Researcher: How can a nanobody grip a surface that mixes oily side chains with charges and exposed backbone? It has to cover the nonpolar parts while giving polar groups partners in place of water. The target is a Xanthomonas tail assembly chaperone.

Target sequence: MSIKRGQAPKKIAAPLKFAGVAEKFQLDVVFINRKPSEVDALIAEGKSVSEVILFLLDSWDTDYPLSVEGINELEDDHMGVCQGIIQGYYRARRVDLEKN

Starting nanobody: QVQLQESGGGLVQAGGSLRLSCAASGSISSDDTMGWYRQAPGKLRELVAAIISERLIDYADSVKGRFTISRDNAKNTVYLQMNSLKAEDTAVYYCNAGVSSGDVIENYWGQGTQVTVSS

Folding the sequences together gives this model.
């Protein structure tokens, strides 16, 4: 089946699983499939990681508010989770050459 | 199964420079995240800089323009070049990695290296 323009998913559901020394947890998110140039523009404007995450998330399954403040609180409680969310976004978008 | 070892900390005069290194052992790839956090006495640990999946470089506002993060994927090593150091930069600096193992992102920390900036 040939790929055609307009077939890219607009939203990407991703179960993000995290593991550290003291804890393991899962954060189920729905990403908005933003263009790389849109993300790069936010970074060039000096936006924080929390602002970038808010730009990328449609929803998530936690009672932390989906806002810069809630994302910062989640990071304060689970250090490294913000980088992990961004890492999960690029992992979810990535297309790999299929192996046998 | 990833181990992180920091080096390069020490005592430096205000306005001076230091370069921190963090070598990762074990299975780590260029798609994984590496970075630096710091913790000053009486304060919470805070992000300093990270290279996220070789896609994004994030800096804390307080270090932008003075610190530069870089990564040598062949050596699995991340560096933090710290210029124009201030007393407020005094802290223990921790290497951090977010490593994908299957569908899990595993979070690893180094032991920390002390940076002390004297006036």

Modeller: All structures and binding effects here are computed predictions, with no experimental measurement behind them. Numbering is sequential along each chain, without an antibody scheme. Each variant is compared with the parent sequence, the best design so far.

Researcher: Could you help me understand how L56Y+V104Q affects recognition of the target?

Modeller: Predicted recognition is essentially the same, so the parent sequence stays. In CDR2, tyrosine keeps leucine's contacts with target I43 and I86, trading Y90 for V39, V49 and V52. In CDR3, glutamine keeps target K17 but loses F18. Gains and losses may cancel.

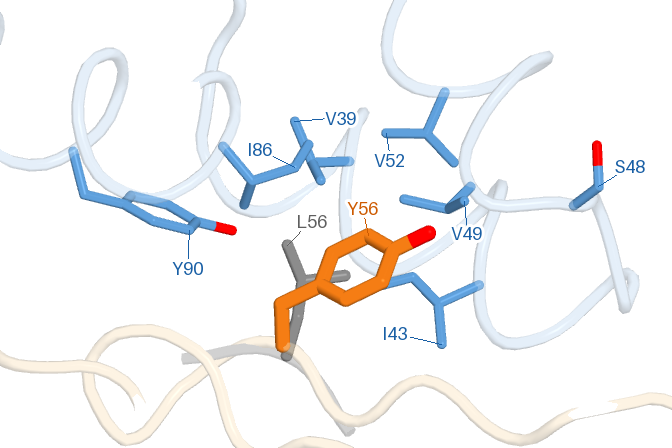
L56Y, with the old side chain gray and the new one orange, among target residues in blue, including I43, V49 and Y90. These views use one predicted model apiece and draw its polar contacts as dashes; the description keeps to bonds found in a majority of the models.

Researcher: How does T33V+I52W change affinity?

Modeller: It probably lowers it greatly, and no reliable binding arrangement emerges. T33 in CDR1 hydrogen-bonds to target Q87, while I52 in CDR2 rests against target Q83 and I86. Valine lacks the hydroxyl and tryptophan may be too bulky; either could be responsible.

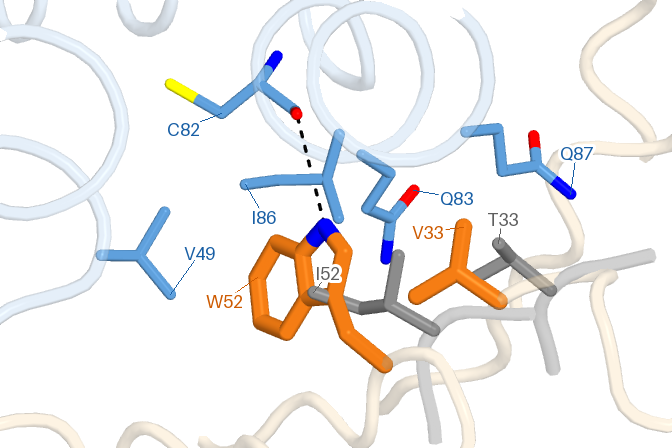
T33V+I52W beside target Q83, I86 and Q87.

Researcher: Up, down or flat: how does G98Q affect binding?

Modeller: Flat, by prediction, so it is not kept. This CDR3 position retains its backbone hydrogen bond to target Q87, and glutamine adds packing and a hydrogen bond at target G80. Losses elsewhere, including binder R55's salt bridge to target D40, may offset that.

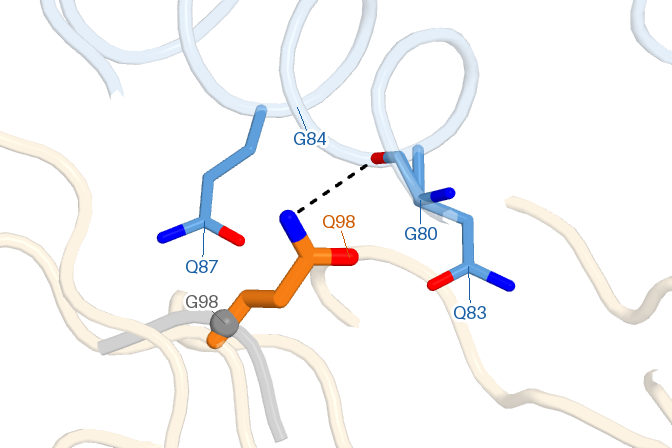
G98Q beside target G80, Q83 and Q87.

Researcher: Were the binder to carry L56Y+I105L, how would it fare?

Modeller: Likely on par with the parent sequence, which stays. Tyrosine again reaches more of the target's nonpolar patch. In CDR3, leucine preserves backbone pairing with target K17 and A19 and packing against F18 and G84, but gives up Q87 and R91.

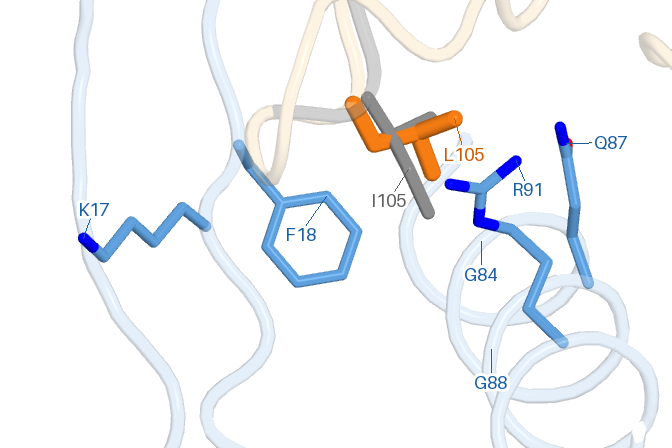
I105L near target F18, G84, Q87 and R91.

Researcher: Tell me whether I52E+S53R compromises, preserves or strengthens binding.

Modeller: Predicted binding is severely compromised, and the binder cannot be placed with confidence. In CDR2, S53 only grazes target Q87, whereas I52 lies against target Q83 and I86. Burying a charge there is plausibly costly, though the arginine may also contribute.

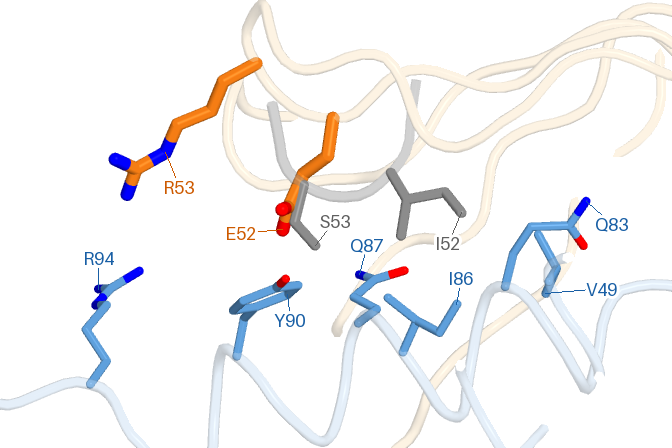
I52E+S53R laid onto the earlier design's pose, near target Q83, I86, Q87 and Y90.

Researcher: Is binding gained or reduced with I52F+I105F?

Modeller: Greatly reduced in the prediction, with no dependable complex to inspect. The original isoleucines meet separate patches, around target I86 and F18 respectively. A rigid ring could crowd either, although position 52 is now common to three badly performing variants.

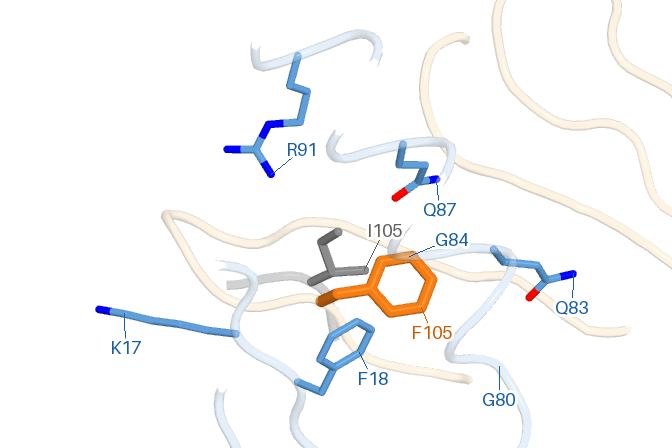
I105F near target F18, G84 and Q87.

Researcher: I wonder what G98I does to recognition.

Modeller: Predicted recognition improves, and this becomes the parent sequence. Isoleucine keeps the backbone bond to target Q87 and adds packing against G80, while binder T33 gains a backbone bond to Q87. Glutamine also reaches G80 without benefit, so a compact nonpolar side chain seems the better fit.

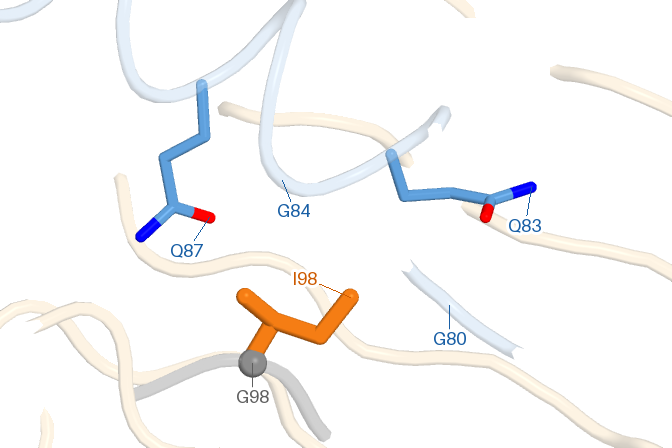
G98I beside target G80, Q83 and Q87.

Researcher: How does S29N change affinity?

Modeller: It probably leaves it unchanged, so serine stays. This CDR1 residue only brushes target R91, and asparagine finds no lasting partner, which suggests a peripheral position.

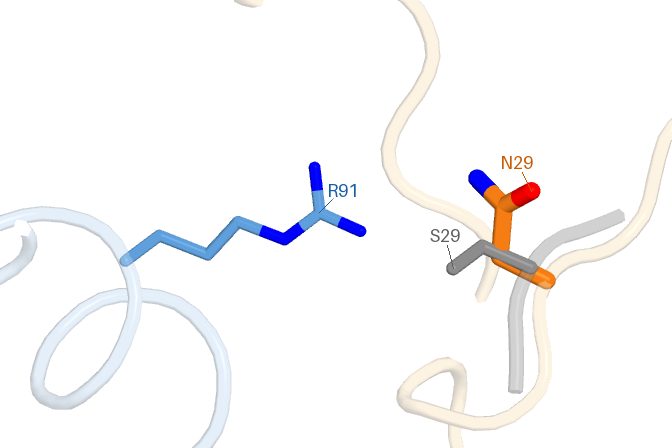
S29N near target R91.

Researcher: Up, down or flat for A50H+E106D?

Modeller: Sharply down, by prediction, leaving the binding geometry uncertain. A50 in CDR2 lightly touches target Q83, as E106 in CDR3 does target A19. Those faint contacts explain little; histidine may lack room, but the substitutions are not separated.

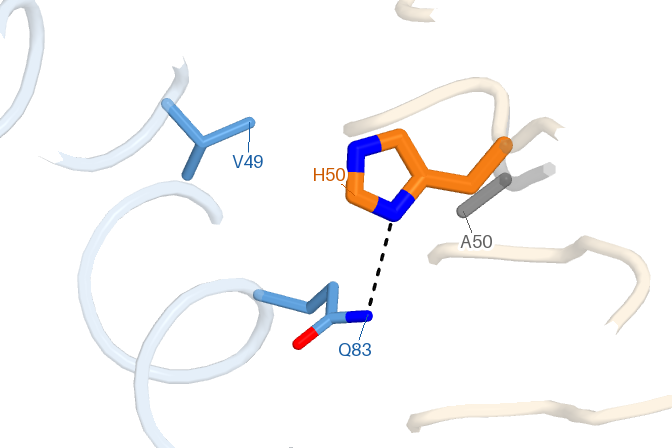
A50H near target V49 and Q83.

Researcher: How would a binder carrying T33S+D58F fare?

Modeller: Likely better than the parent sequence, and both substitutions carry forward. In CDR2, aspartate touches only target V49, whereas phenylalanine spreads across I43, S48, V49, V52 and I86. A ring should suit that largely oily patch better than a charge. Serine loses packing against target Q83 but keeps threonine's hydrogen bonds to Q87. Neither earns sole credit.

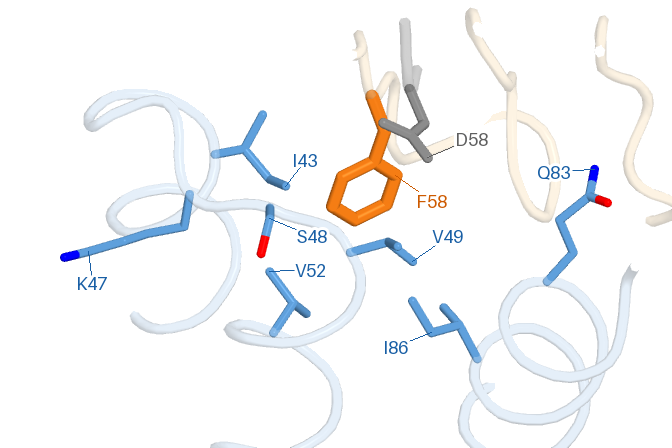
D58F among target I43, V49, V52 and I86.

Researcher: Tell me whether I98Y+G102S helps or compromises binding.

Modeller: Predicted binding is compromised. Tyrosine extends to target F18 and G84 and hydrogen-bonds to the backbone of G80 and V81, but binder Y37 loses its bonds to target E75 and G80. Position 102 in CDR3 skims target R91 either way. The large ring may disturb its neighbours despite making more contacts itself.

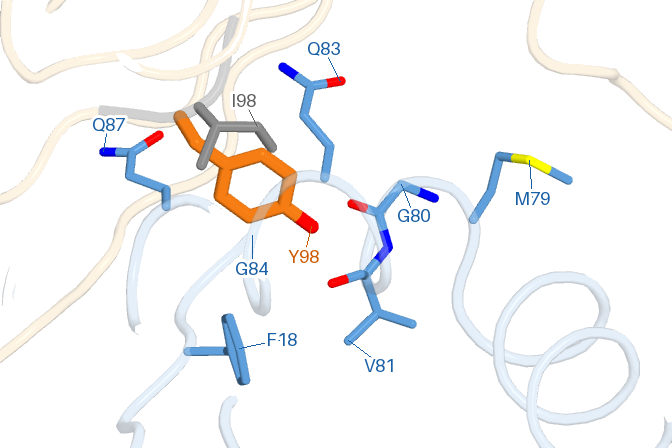
I98Y among target F18, G80, V81 and G84.

Researcher: Is binding gained or reduced with D31E?

Modeller: Neither; it is predicted to be about the same, and aspartate stays. Both acids form a salt bridge from CDR1 to target R94, so the extra length appears to add nothing.

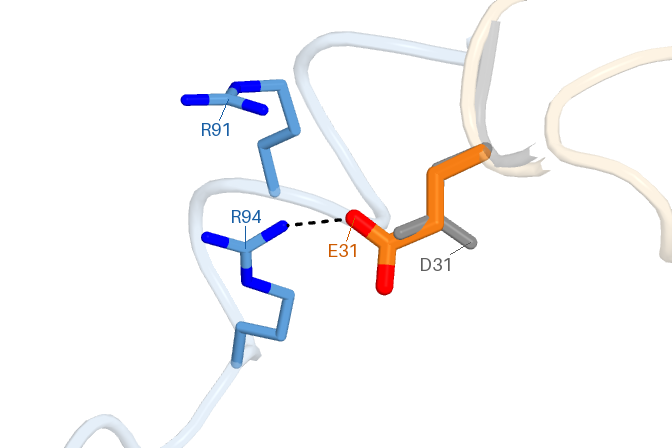
D31E near target R91 and R94.

Researcher: Could you explain the effect of S33E+I105P on recognition?

Modeller: Predicted recognition suffers badly, with no trustworthy bound structure. Binder I105 pairs its backbone with the target strand at K17 and A19, and proline lacks the amide hydrogen such pairing uses. Glutamate also puts length and charge where serine bonds to target Q87. Either could disrupt the fit.

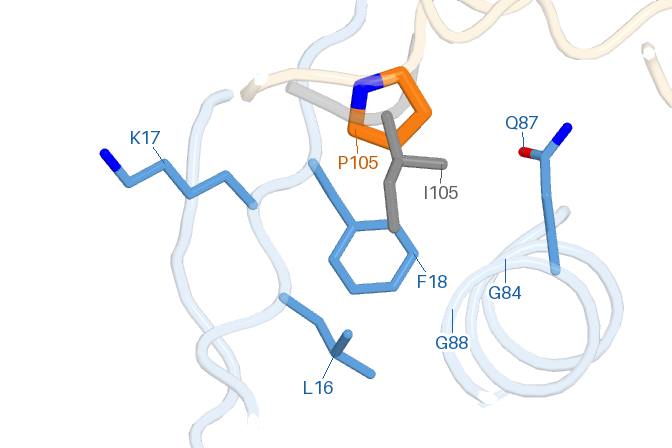
I105P beside target L16, K17 and F18.

Researcher: How does F58D+S100G change affinity?

Modeller: It probably lowers it greatly. Restoring aspartate shrinks the ring's broad contact to target V49 alone. In CDR3, glycine gives up serine's hydrogen bond to target Q87 and most of its contact with R91, and may loosen the loop. Both losses could matter.

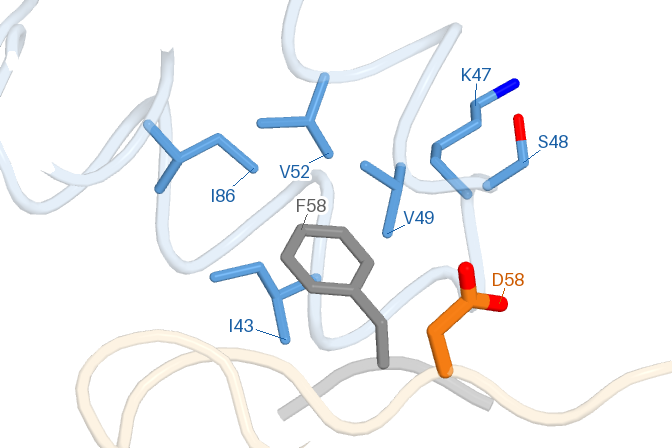
F58D among target I43, V49, V52 and I86.

Researcher: Up, down or flat with N96F?

Modeller: Down, by prediction. At the base of CDR3, asparagine hydrogen-bonds to target Q83, while phenylalanine makes no persistent target contact. Binder A50 and I98 also lose some packing. This spot seems to favour a small polar partner.

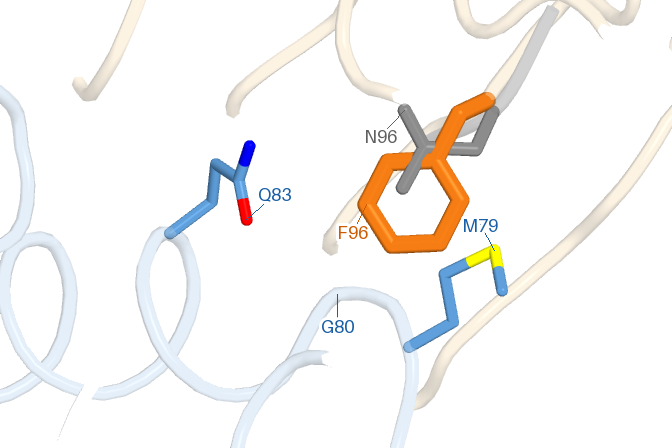
N96F near target M79, G80 and Q83.

Researcher: Were the binder to carry S53G+I105F, how would it fare?

Modeller: Likely better, and it becomes the parent sequence. Phenylalanine keeps the strand pairing and the contacts with target F18 and G84, exchanging L16 for Q87, G88 and R91. Those target glycines may leave room for a ring against the helix. Binder G53 loses serine's faint contacts with target Q87 and Y90, and its contribution is not isolated. The result also points to position 52 as the likelier problem in I52F+I105F, though the parent sequence differs.

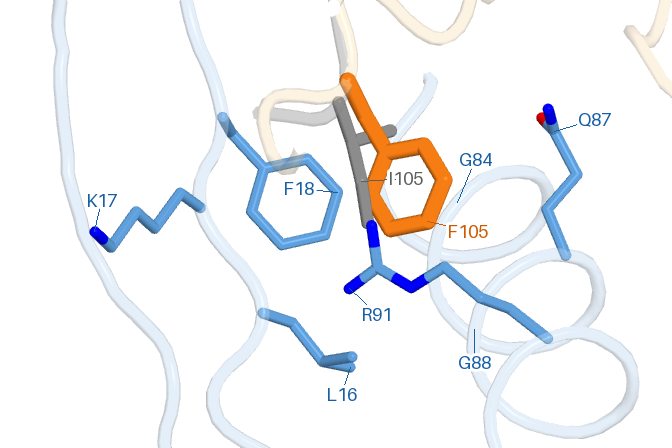
I105F among target F18, G84, G88 and R91.

Researcher: Which design is best overall?

Modeller: The one carrying T33S+S53G+D58F+G98I+I105F. It is predicted to bind far better than the start, with a confidently modelled interface.

Final sequence: QVQLQESGGGLVQAGGSLRLSCAASGSISSDDSMGWYRQAPGKLRELVAAIIGERLIFYADSVKGRFTISRDNAKNTVYLQMNSLKAEDTAVYYCNAIVSSGDVFENYWGQGTQVTVSS

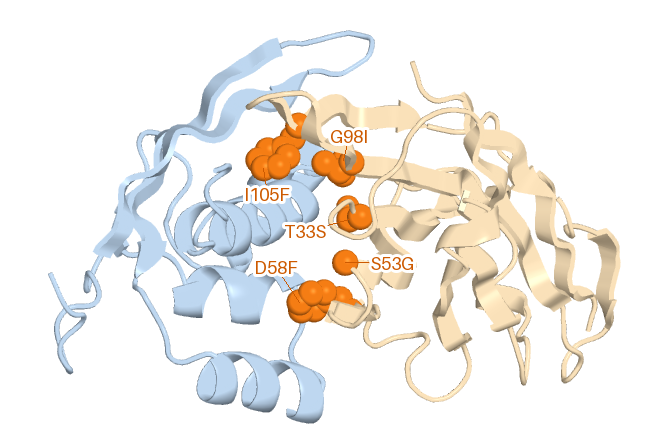
The final complex, with the target pale blue, the binder pale orange and side chains that differ from the start as orange spheres.

Researcher: What does this target want from a binder?

Modeller: The predictions favour nonpolar side chains sized to their sites: phenylalanine at binder position 58 over target I43, V49 and V52, isoleucine at 98 against target G80, and phenylalanine at 105 between target F18 and the helix. Only the isoleucine's benefit is shown in isolation. Binder I52 and L56 add packing, and framework Y37, R45 and W109 surround target M79.

They also favour keeping the polar partners. The backbones of binder residues 105 and 107 pair with the target strand, a small hydroxyl side chain at 33 bonds to target Q87, and N96 bonds to target Q83. Binder R55 and D103 form salt bridges with target D40 and K17 respectively.

Avoid phenylalanine at binder position 96. Paired substitutions also argue, less directly, against bulk or charge at 52, histidine at 50, glutamate at 33, tyrosine at 98, proline at 105, and aspartate at 58 combined with glycine at 100. Extra contacts alone do not ensure better predicted binding, since a new side chain can cost its neighbours their own.